Biochemist: Our target is a DUF1330 domain-containing protein from the bacterium Lichenicoccus roseus, and the sequence shown may be one domain of it. "DUF" marks a domain of unknown function. The binder is a nanobody, a single antibody domain that reaches its target mainly through three loops, CDR1 to CDR3. Both chains are numbered sequentially as shown.
Target sequence: MMSAYLIFEFGVTDWEAYRSYSAQAGPLLVRAGAEIVAMSDNATVFEGSKPGVSAIVRFDSMEQASAFYHGDEYAPLRKLRLDATADHSCIAIPGFVMPAPP
Starting nanobody: QVQLQESGGGLVQAGGSLRLSCAASGSTLSNSDLGWYRQAPGKQRELVAAIMLERGKSYANSVKGRFTISRDNAANTVYLQMNSLKPEDTAVYYCNVLGFTRRAGVVDYWGQGTQVTVSS
Where on the target does the nanobody sit?

Structural biologist: Mostly on a helical face running from W15 to V30 of the target, with R19, A23 and P27 along it. Beside that lie strand residues E35, I36, M39 and S40, then a polar loop at D41 and N42. In the starting design, CDR2 covers the D41 and N42 loop, while CDR3 lies along the helix and reaches E35. Each effect on binding here is a computed judgement, based on how well a structure prediction model rates the interface; nothing is measured. Every step changes the parent, meaning the best design so far.

Biochemist: Step one is G56S, in CDR2. Does it cost us anything in binding to the target?

Structural biologist: No cost; binding is predicted to hold, and the parent stays. The binder's G56 makes a backbone hydrogen bond to the target's D41. S56 keeps it and adds a side-chain hydrogen bond to the same residue. Probably D41 is already well served, so one more polar contact changes little.

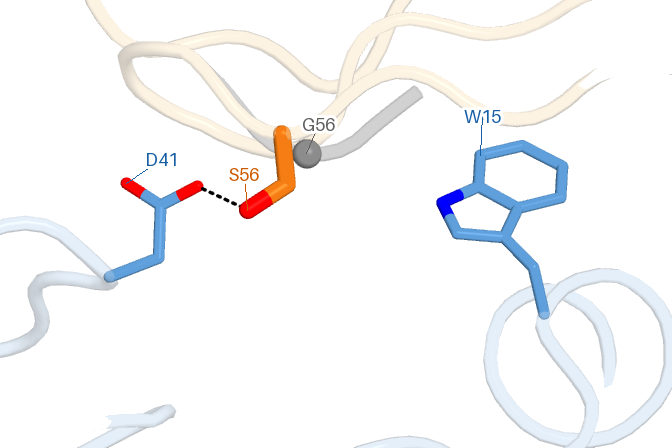
Close-up of G56S, with the old side chain in gray, the new one in orange, and target residues W15 and D41 in blue. Throughout, dashed lines are the polar contacts of just the one model drawn; the text goes by what most predictions agree on, which may be fewer bonds.

Biochemist: Next door in CDR2 is R55P. How should that variant rank against the parent?

Structural biologist: Far below it, by prediction, so R55 stays. R55 hydrogen-bonds to D41 through both backbone and side chain, and it also bonds to N42 and lies against it. With P55 the model finds no placement it can trust. A likely reason is that proline is rigid and lacks arginine's charge and long polar side chain, which suit this polar loop.

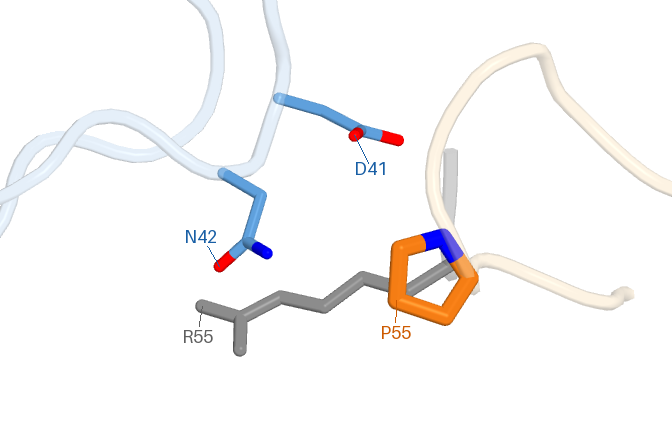
Close-up of R55P, with target residues D41 and N42.

Biochemist: Moving to CDR3, would L98N hurt how this binder sticks to the target?

Structural biologist: No, likely no real effect, and the parent is unchanged. L98 rests on the target's R19 and A23, whereas N98 only grazes them. Meanwhile the binder's F100 leaves M39 and settles against G26 and I36. That shift may make up for the weaker contact at 98, though the contacts can't prove it.

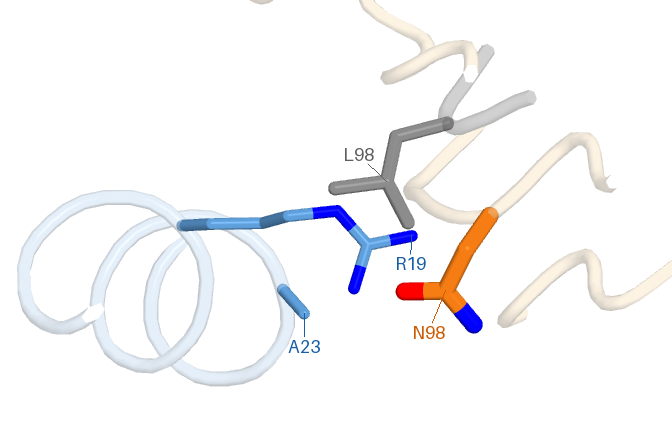
Close-up of L98N, with target residues R19 and A23.

Biochemist: I hope you don't mind my asking, but does M52G in CDR2 reduce how well the binder holds on?

Structural biologist: No, the predicted hold becomes much firmer, and G52 goes into the parent. That is surprising from position 52 alone: M52 packs on W15 and R19, while G52 makes only slight contact with W15 and D41. Elsewhere, the backbones of D33 and L34 gain hydrogen bonds to R19, and L47 now packs on it. L53 and E54 give up some contacts in exchange. Perhaps removing a bulky side chain lets the neighbors sit closer, but the contacts don't fully account for so large a gain.

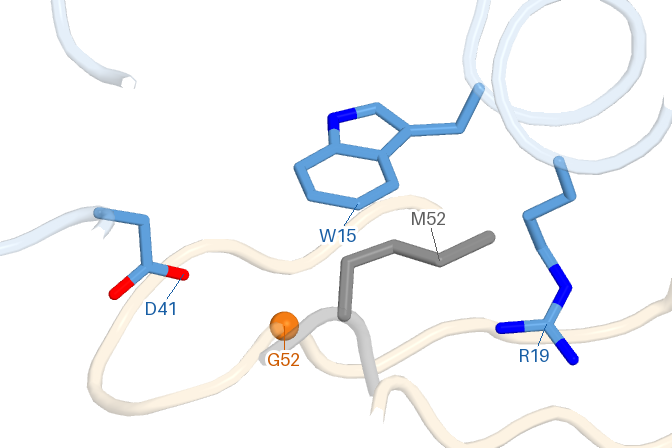
Close-up of M52G, with target residues W15, R19 and D41.

Biochemist: Now three changes together: G35I in CDR1, E54T in CDR2 and G105N in CDR3. Do they cost us anything?

Structural biologist: Yes, a great deal of binding is predicted to be lost, and the parent stays. No reliable pose comes out for the triple variant. In the parent, E54 hydrogen-bonds to S40, D41 and N42, even though its negative charge sits near that of D41. G35 and G105 have only light contacts with the target. Losing the glutamate's charge and reach could matter, but so could adding bulk at either glycine, and this step can't separate them.

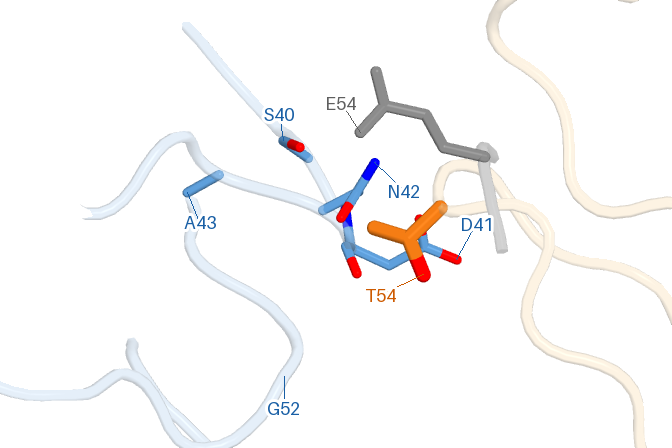
Close-up of E54T, the variant laid onto the earlier design's pose, with target residues S40, D41, N42, A43 and G52.

Biochemist: G56S comes round again, this time with G52 in place. How does it rank against the parent?

Structural biologist: Level with it, by prediction, so G56 remains. S56 again keeps the backbone bond to D41 and adds one from its side chain, and it now touches W15 as well. Against that, A50 loses its packing on W15 and F100 its packing on S22. The gains and losses may simply cancel.

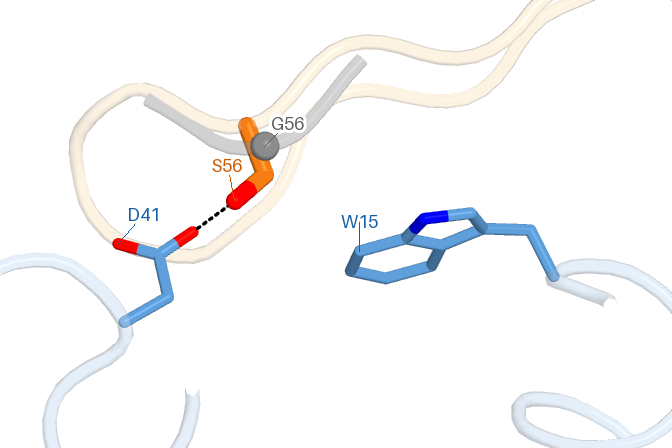
Close-up of G56S in the newer parent, with target residues W15 and D41.

Biochemist: The next step joins D33L in CDR1 with G56S and K57T in CDR2. Would the set hurt binding?

Structural biologist: No, it should help, and all three changes enter the parent. D33 offers R19 a backbone hydrogen bond. L33 instead packs on W15 and Y18, while L98 and V106 gain contacts on the helix. Some bonds to R19 disappear, including those from L34 and Y37. K57 had only a marginal contact with W15, and T57 has none. G56S alone was level in this same background, so the gain probably needs D33L, K57T or both. A greasy leucine beside W15 and Y18 is a plausible contributor, but it isn't isolated.

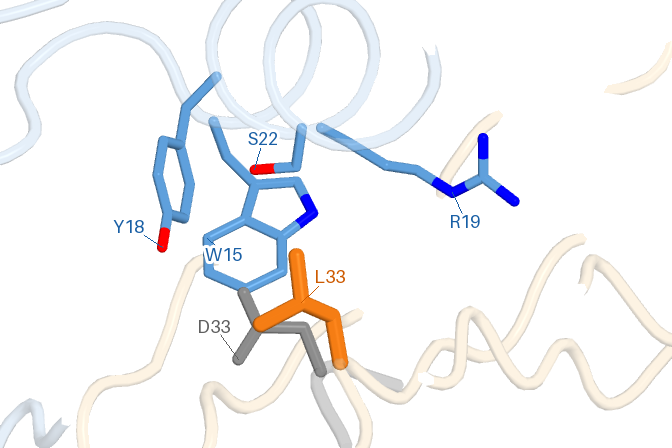
Close-up of D33L, with target residues W15, Y18, R19 and S22.

Biochemist: Does V106T, in CDR3, reduce the hold on the target?

Structural biologist: Yes, the hold is predicted to weaken, so V106 stays. V106 packs on A23 and P27. T106 hydrogen-bonds to the backbone of A23 and lies against G26 instead. R102 and A104 even pick up new contacts. Apparently a polar side chain doesn't repay the loss of a nonpolar one on this part of the helix.

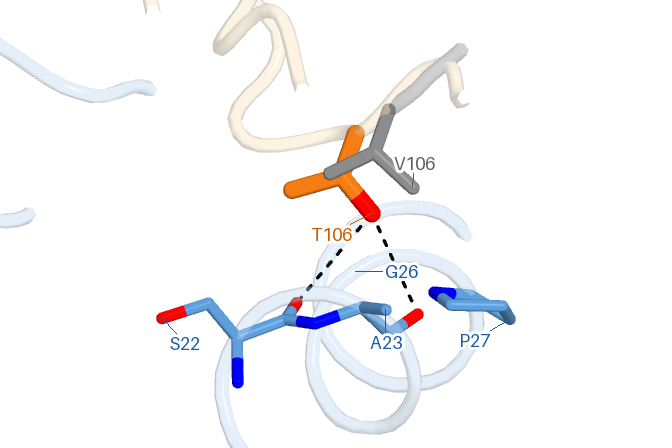
Close-up of V106T, with target residues S22, A23, G26 and P27.

Biochemist: Does A104R, also in CDR3, cost us anything?

Structural biologist: Yes, some binding is predicted to be lost, and A104 is kept. A104 brushes P27 and V30; R104 brushes those and G26, and R102 gains packing on E35. Nothing in those contacts explains the drop. At most, one can suspect that a large charged side chain is awkward beside mostly nonpolar neighbors.

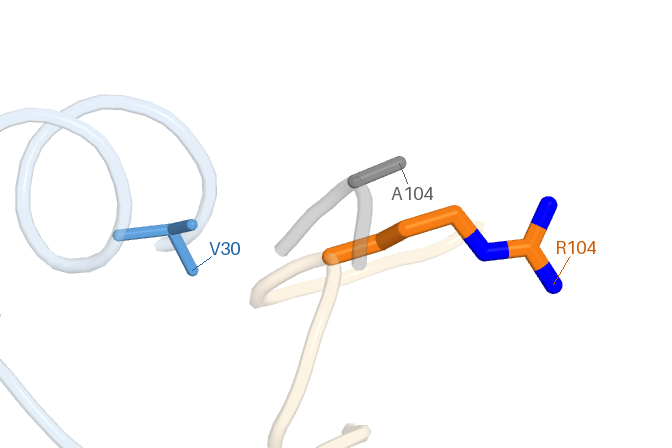
Close-up of A104R, with target residue V30.

Biochemist: What about S30I in CDR1? Where does it rank?

Structural biologist: Level with the parent, by prediction, so S30 stays. Neither S30 nor I30 makes steady contact with the target, which fits the lack of effect.

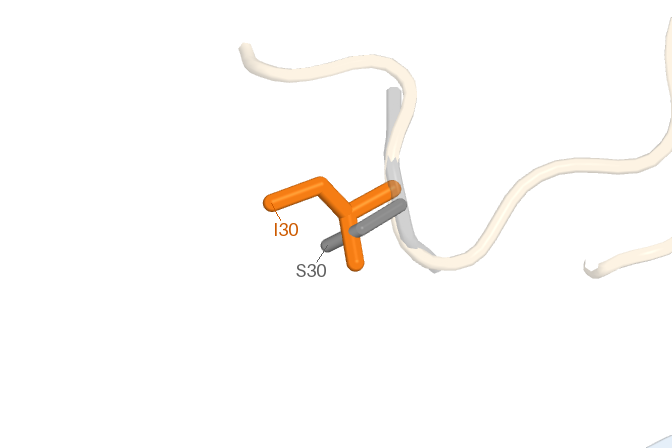
Close-up of S30I, with no target residue near enough to be drawn.

Biochemist: T101F is in CDR3. Would it hurt how the binder sticks?

Structural biologist: Yes, it's predicted to hurt badly, and T101 stays. The model can't place the F101 variant with confidence. T101 has no steady target contact, so no lost contact at that position explains the result. Perhaps the loop has no room for a large aromatic ring.

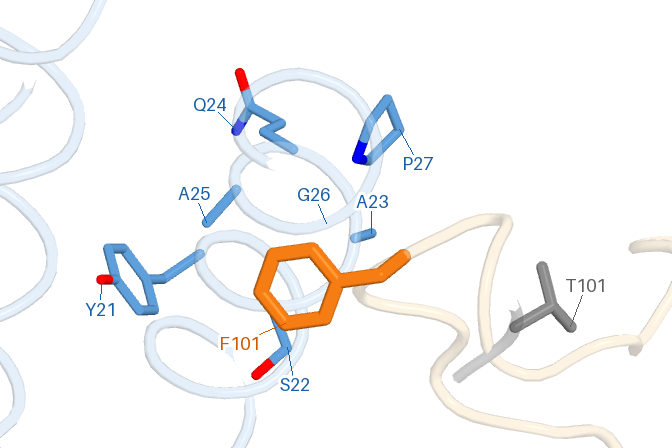
Close-up of T101F, the variant laid onto the earlier design's pose, with target residues Y21, S22, A23, Q24, A25, G26 and P27.

Biochemist: Three CDR2 changes come next: G52M, E54S and R55G. Do they loosen the hold?

Structural biologist: Yes, the predicted hold is far weaker, and the parent is unchanged. M52 does pack on W15 and D41. But S54 keeps only its packing on N42, G55 has no steady contact, and S56 loses both hydrogen bonds to D41. Swapping two charged residues for small ones probably strips much of the polar grip on this loop, though the three effects can't be separated here.

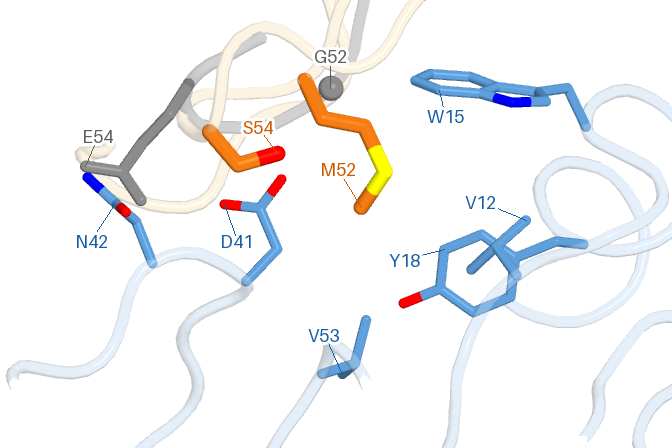
Close-up of E54S and G52M, the old binder laid onto the new pose, with target residues V12, W15, Y18, D41, N42 and V53.

Biochemist: Then A50K in CDR2, with R103M and V106I in CDR3. Any cost?

Structural biologist: Yes, a heavy predicted loss, so none is carried forward. No dependable pose emerges. In the parent, A50 packs on W15, V106 packs on A23 and P27, and R103 just reaches V30. A long charged lysine may fit poorly where a small alanine meets W15, but blame can't be assigned within the trio.

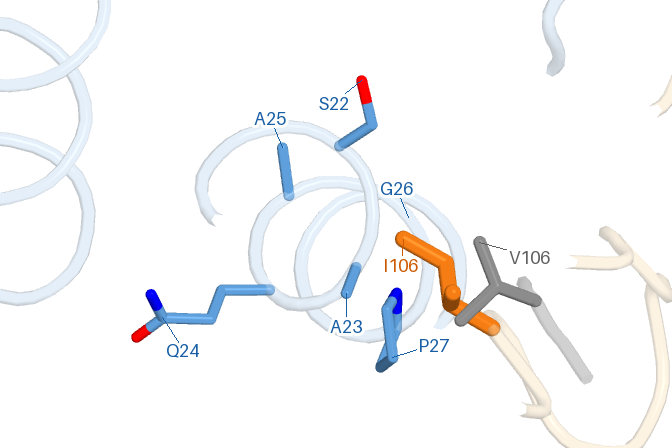
Close-up of V106I, the variant laid onto the earlier design's pose, with target residues S22, A23, Q24, A25, G26 and P27.

Biochemist: R55G now stands alone. How does it rank?

Structural biologist: Below the parent, by prediction, so R55 stays. R55 gives D41 a backbone hydrogen bond, and it bonds to N42 and packs on it. G55 merely skims D41. E54 gains a backbone bond to N42, but S56 loses its backbone bond to D41. Glycine has no side chain to replace arginine's polar reach, which likely explains the loss.

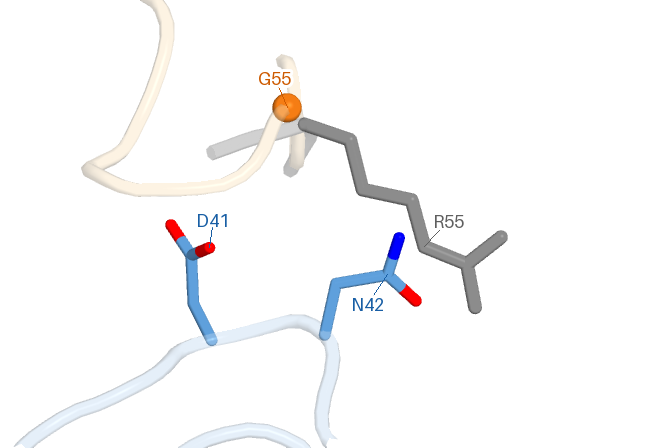
Close-up of R55G, with target residues D41 and N42.

Biochemist: Would L33S in CDR1, with T101Y and R102L in CDR3, hurt binding?

Structural biologist: Yes, severely, according to the prediction, and the parent stands. The triple variant has no trustworthy pose. L33 packs on W15 and Y18, and R102 forms a salt bridge with E35 that an uncharged leucine can't make. T101 has no steady contact, yet a bulky aromatic ring here again accompanies a large loss. Any of the three could be responsible.

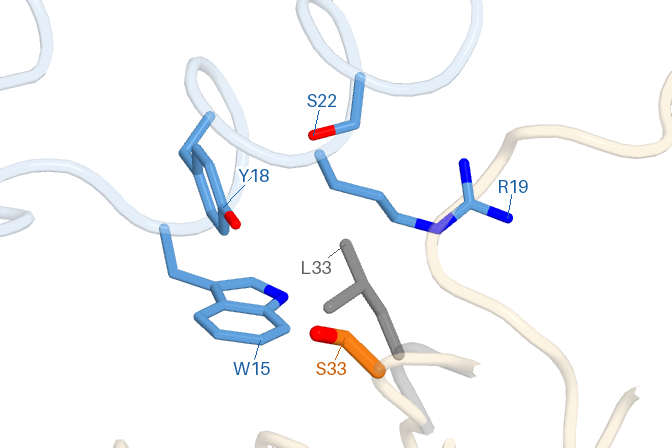
Close-up of L33S, the variant laid onto the earlier design's pose, with target residues W15, Y18, R19 and S22.

Biochemist: Does L98S, in CDR3, reduce the hold?

Structural biologist: Yes, by a wide margin in the prediction, so L98 stays. L98 now packs on R19, S22 and A23, and with S98 the model reaches no firm pose. Serine is small and polar, so it probably can't fill leucine's place. L98N came out level in the starting design, so polarity alone isn't the answer; size or the changed background may matter.

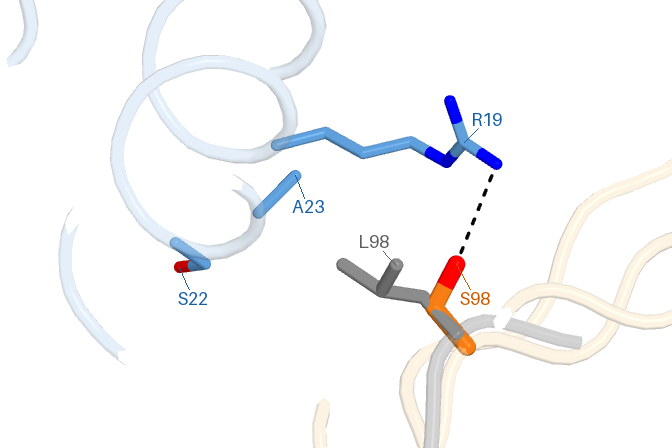
Close-up of L98S, with target residues R19, S22 and A23.

Biochemist: And E54N with S56I in CDR2, plus R103Y in CDR3. Do they cost us anything?

Structural biologist: Yes, some binding is predicted to be lost, and the parent keeps its residues. N54 holds on to much of E54's bonding with S40 and D41, and still packs on N42, but loses the hydrogen bond to N42's backbone. I56 gains packing on W15 but drops the side-chain bond to D41. Y103 packs on E35. A nonpolar isoleucine may suit D41 poorly, but the contacts don't show which change does the harm.

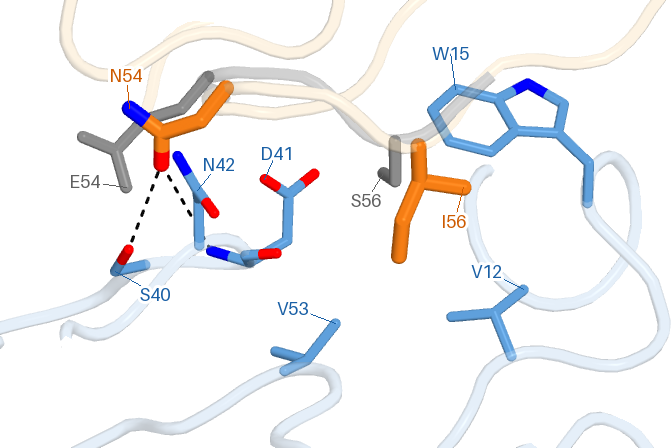
Close-up of E54N and S56I, with target residues V12, W15, S40, D41, N42 and V53.

Biochemist: So which design comes out on top?

Structural biologist: The parent carrying M52G, D33L, G56S and K57T, predicted to bind far better than the starting design.
Best design: QVQLQESGGGLVQAGGSLRLSCAASGSTLSNSLLGWYRQAPGKQRELVAAIGLERSTSYANSVKGRFTISRDNAANTVYLQMNSLKPEDTAVYYCNVLGFTRRAGVVDYWGQGTQVTVSS

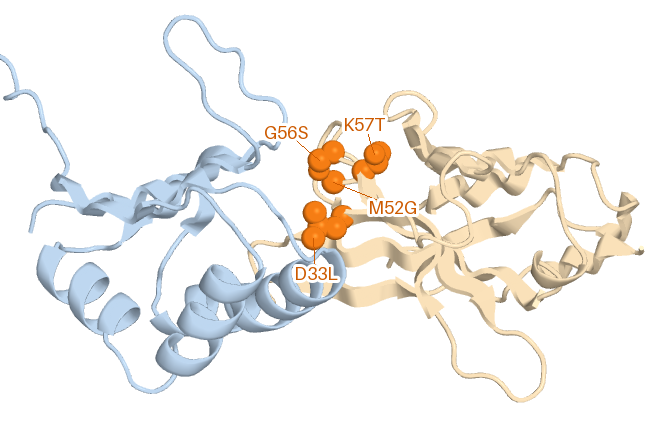
The whole final complex, target in pale blue and binder in pale orange, with the side chains that differ from the start as orange spheres.

Biochemist: What does this target want from a binder, then?

Structural biologist: The predictions favor two kinds of surface. Over the D41 and N42 loop, CDR2 should be polar. R55 is the best supported, since both proline and glycine do worse there alone. E54 also looks valuable despite its like charge near D41, but its replacements were only tried alongside other changes. Position 56 accepts glycine or serine equally.

Along the helix, the predictions favor nonpolar side chains. V106 suits A23 and P27 better than threonine does. L98 is worth keeping in the best design, although asparagine was tolerated in the starting one. L33 against W15 and Y18 looks helpful, but it arrived with other changes. At 52, glycine beats methionine clearly, so more contact at one position isn't always better.

Charge has its place too: in the best design, R102 pairs with the target's E35 and D108 with its R19, though R102 was never tested alone and D108 was never changed.

As for what to avoid, the predictions speak against phenylalanine at 101 and arginine at 104, even though neither position makes much contact in the parent. Position 30 seems free to vary. For 35, 50, 57, 103 and 105, changes came only in groups, so their separate effects remain open.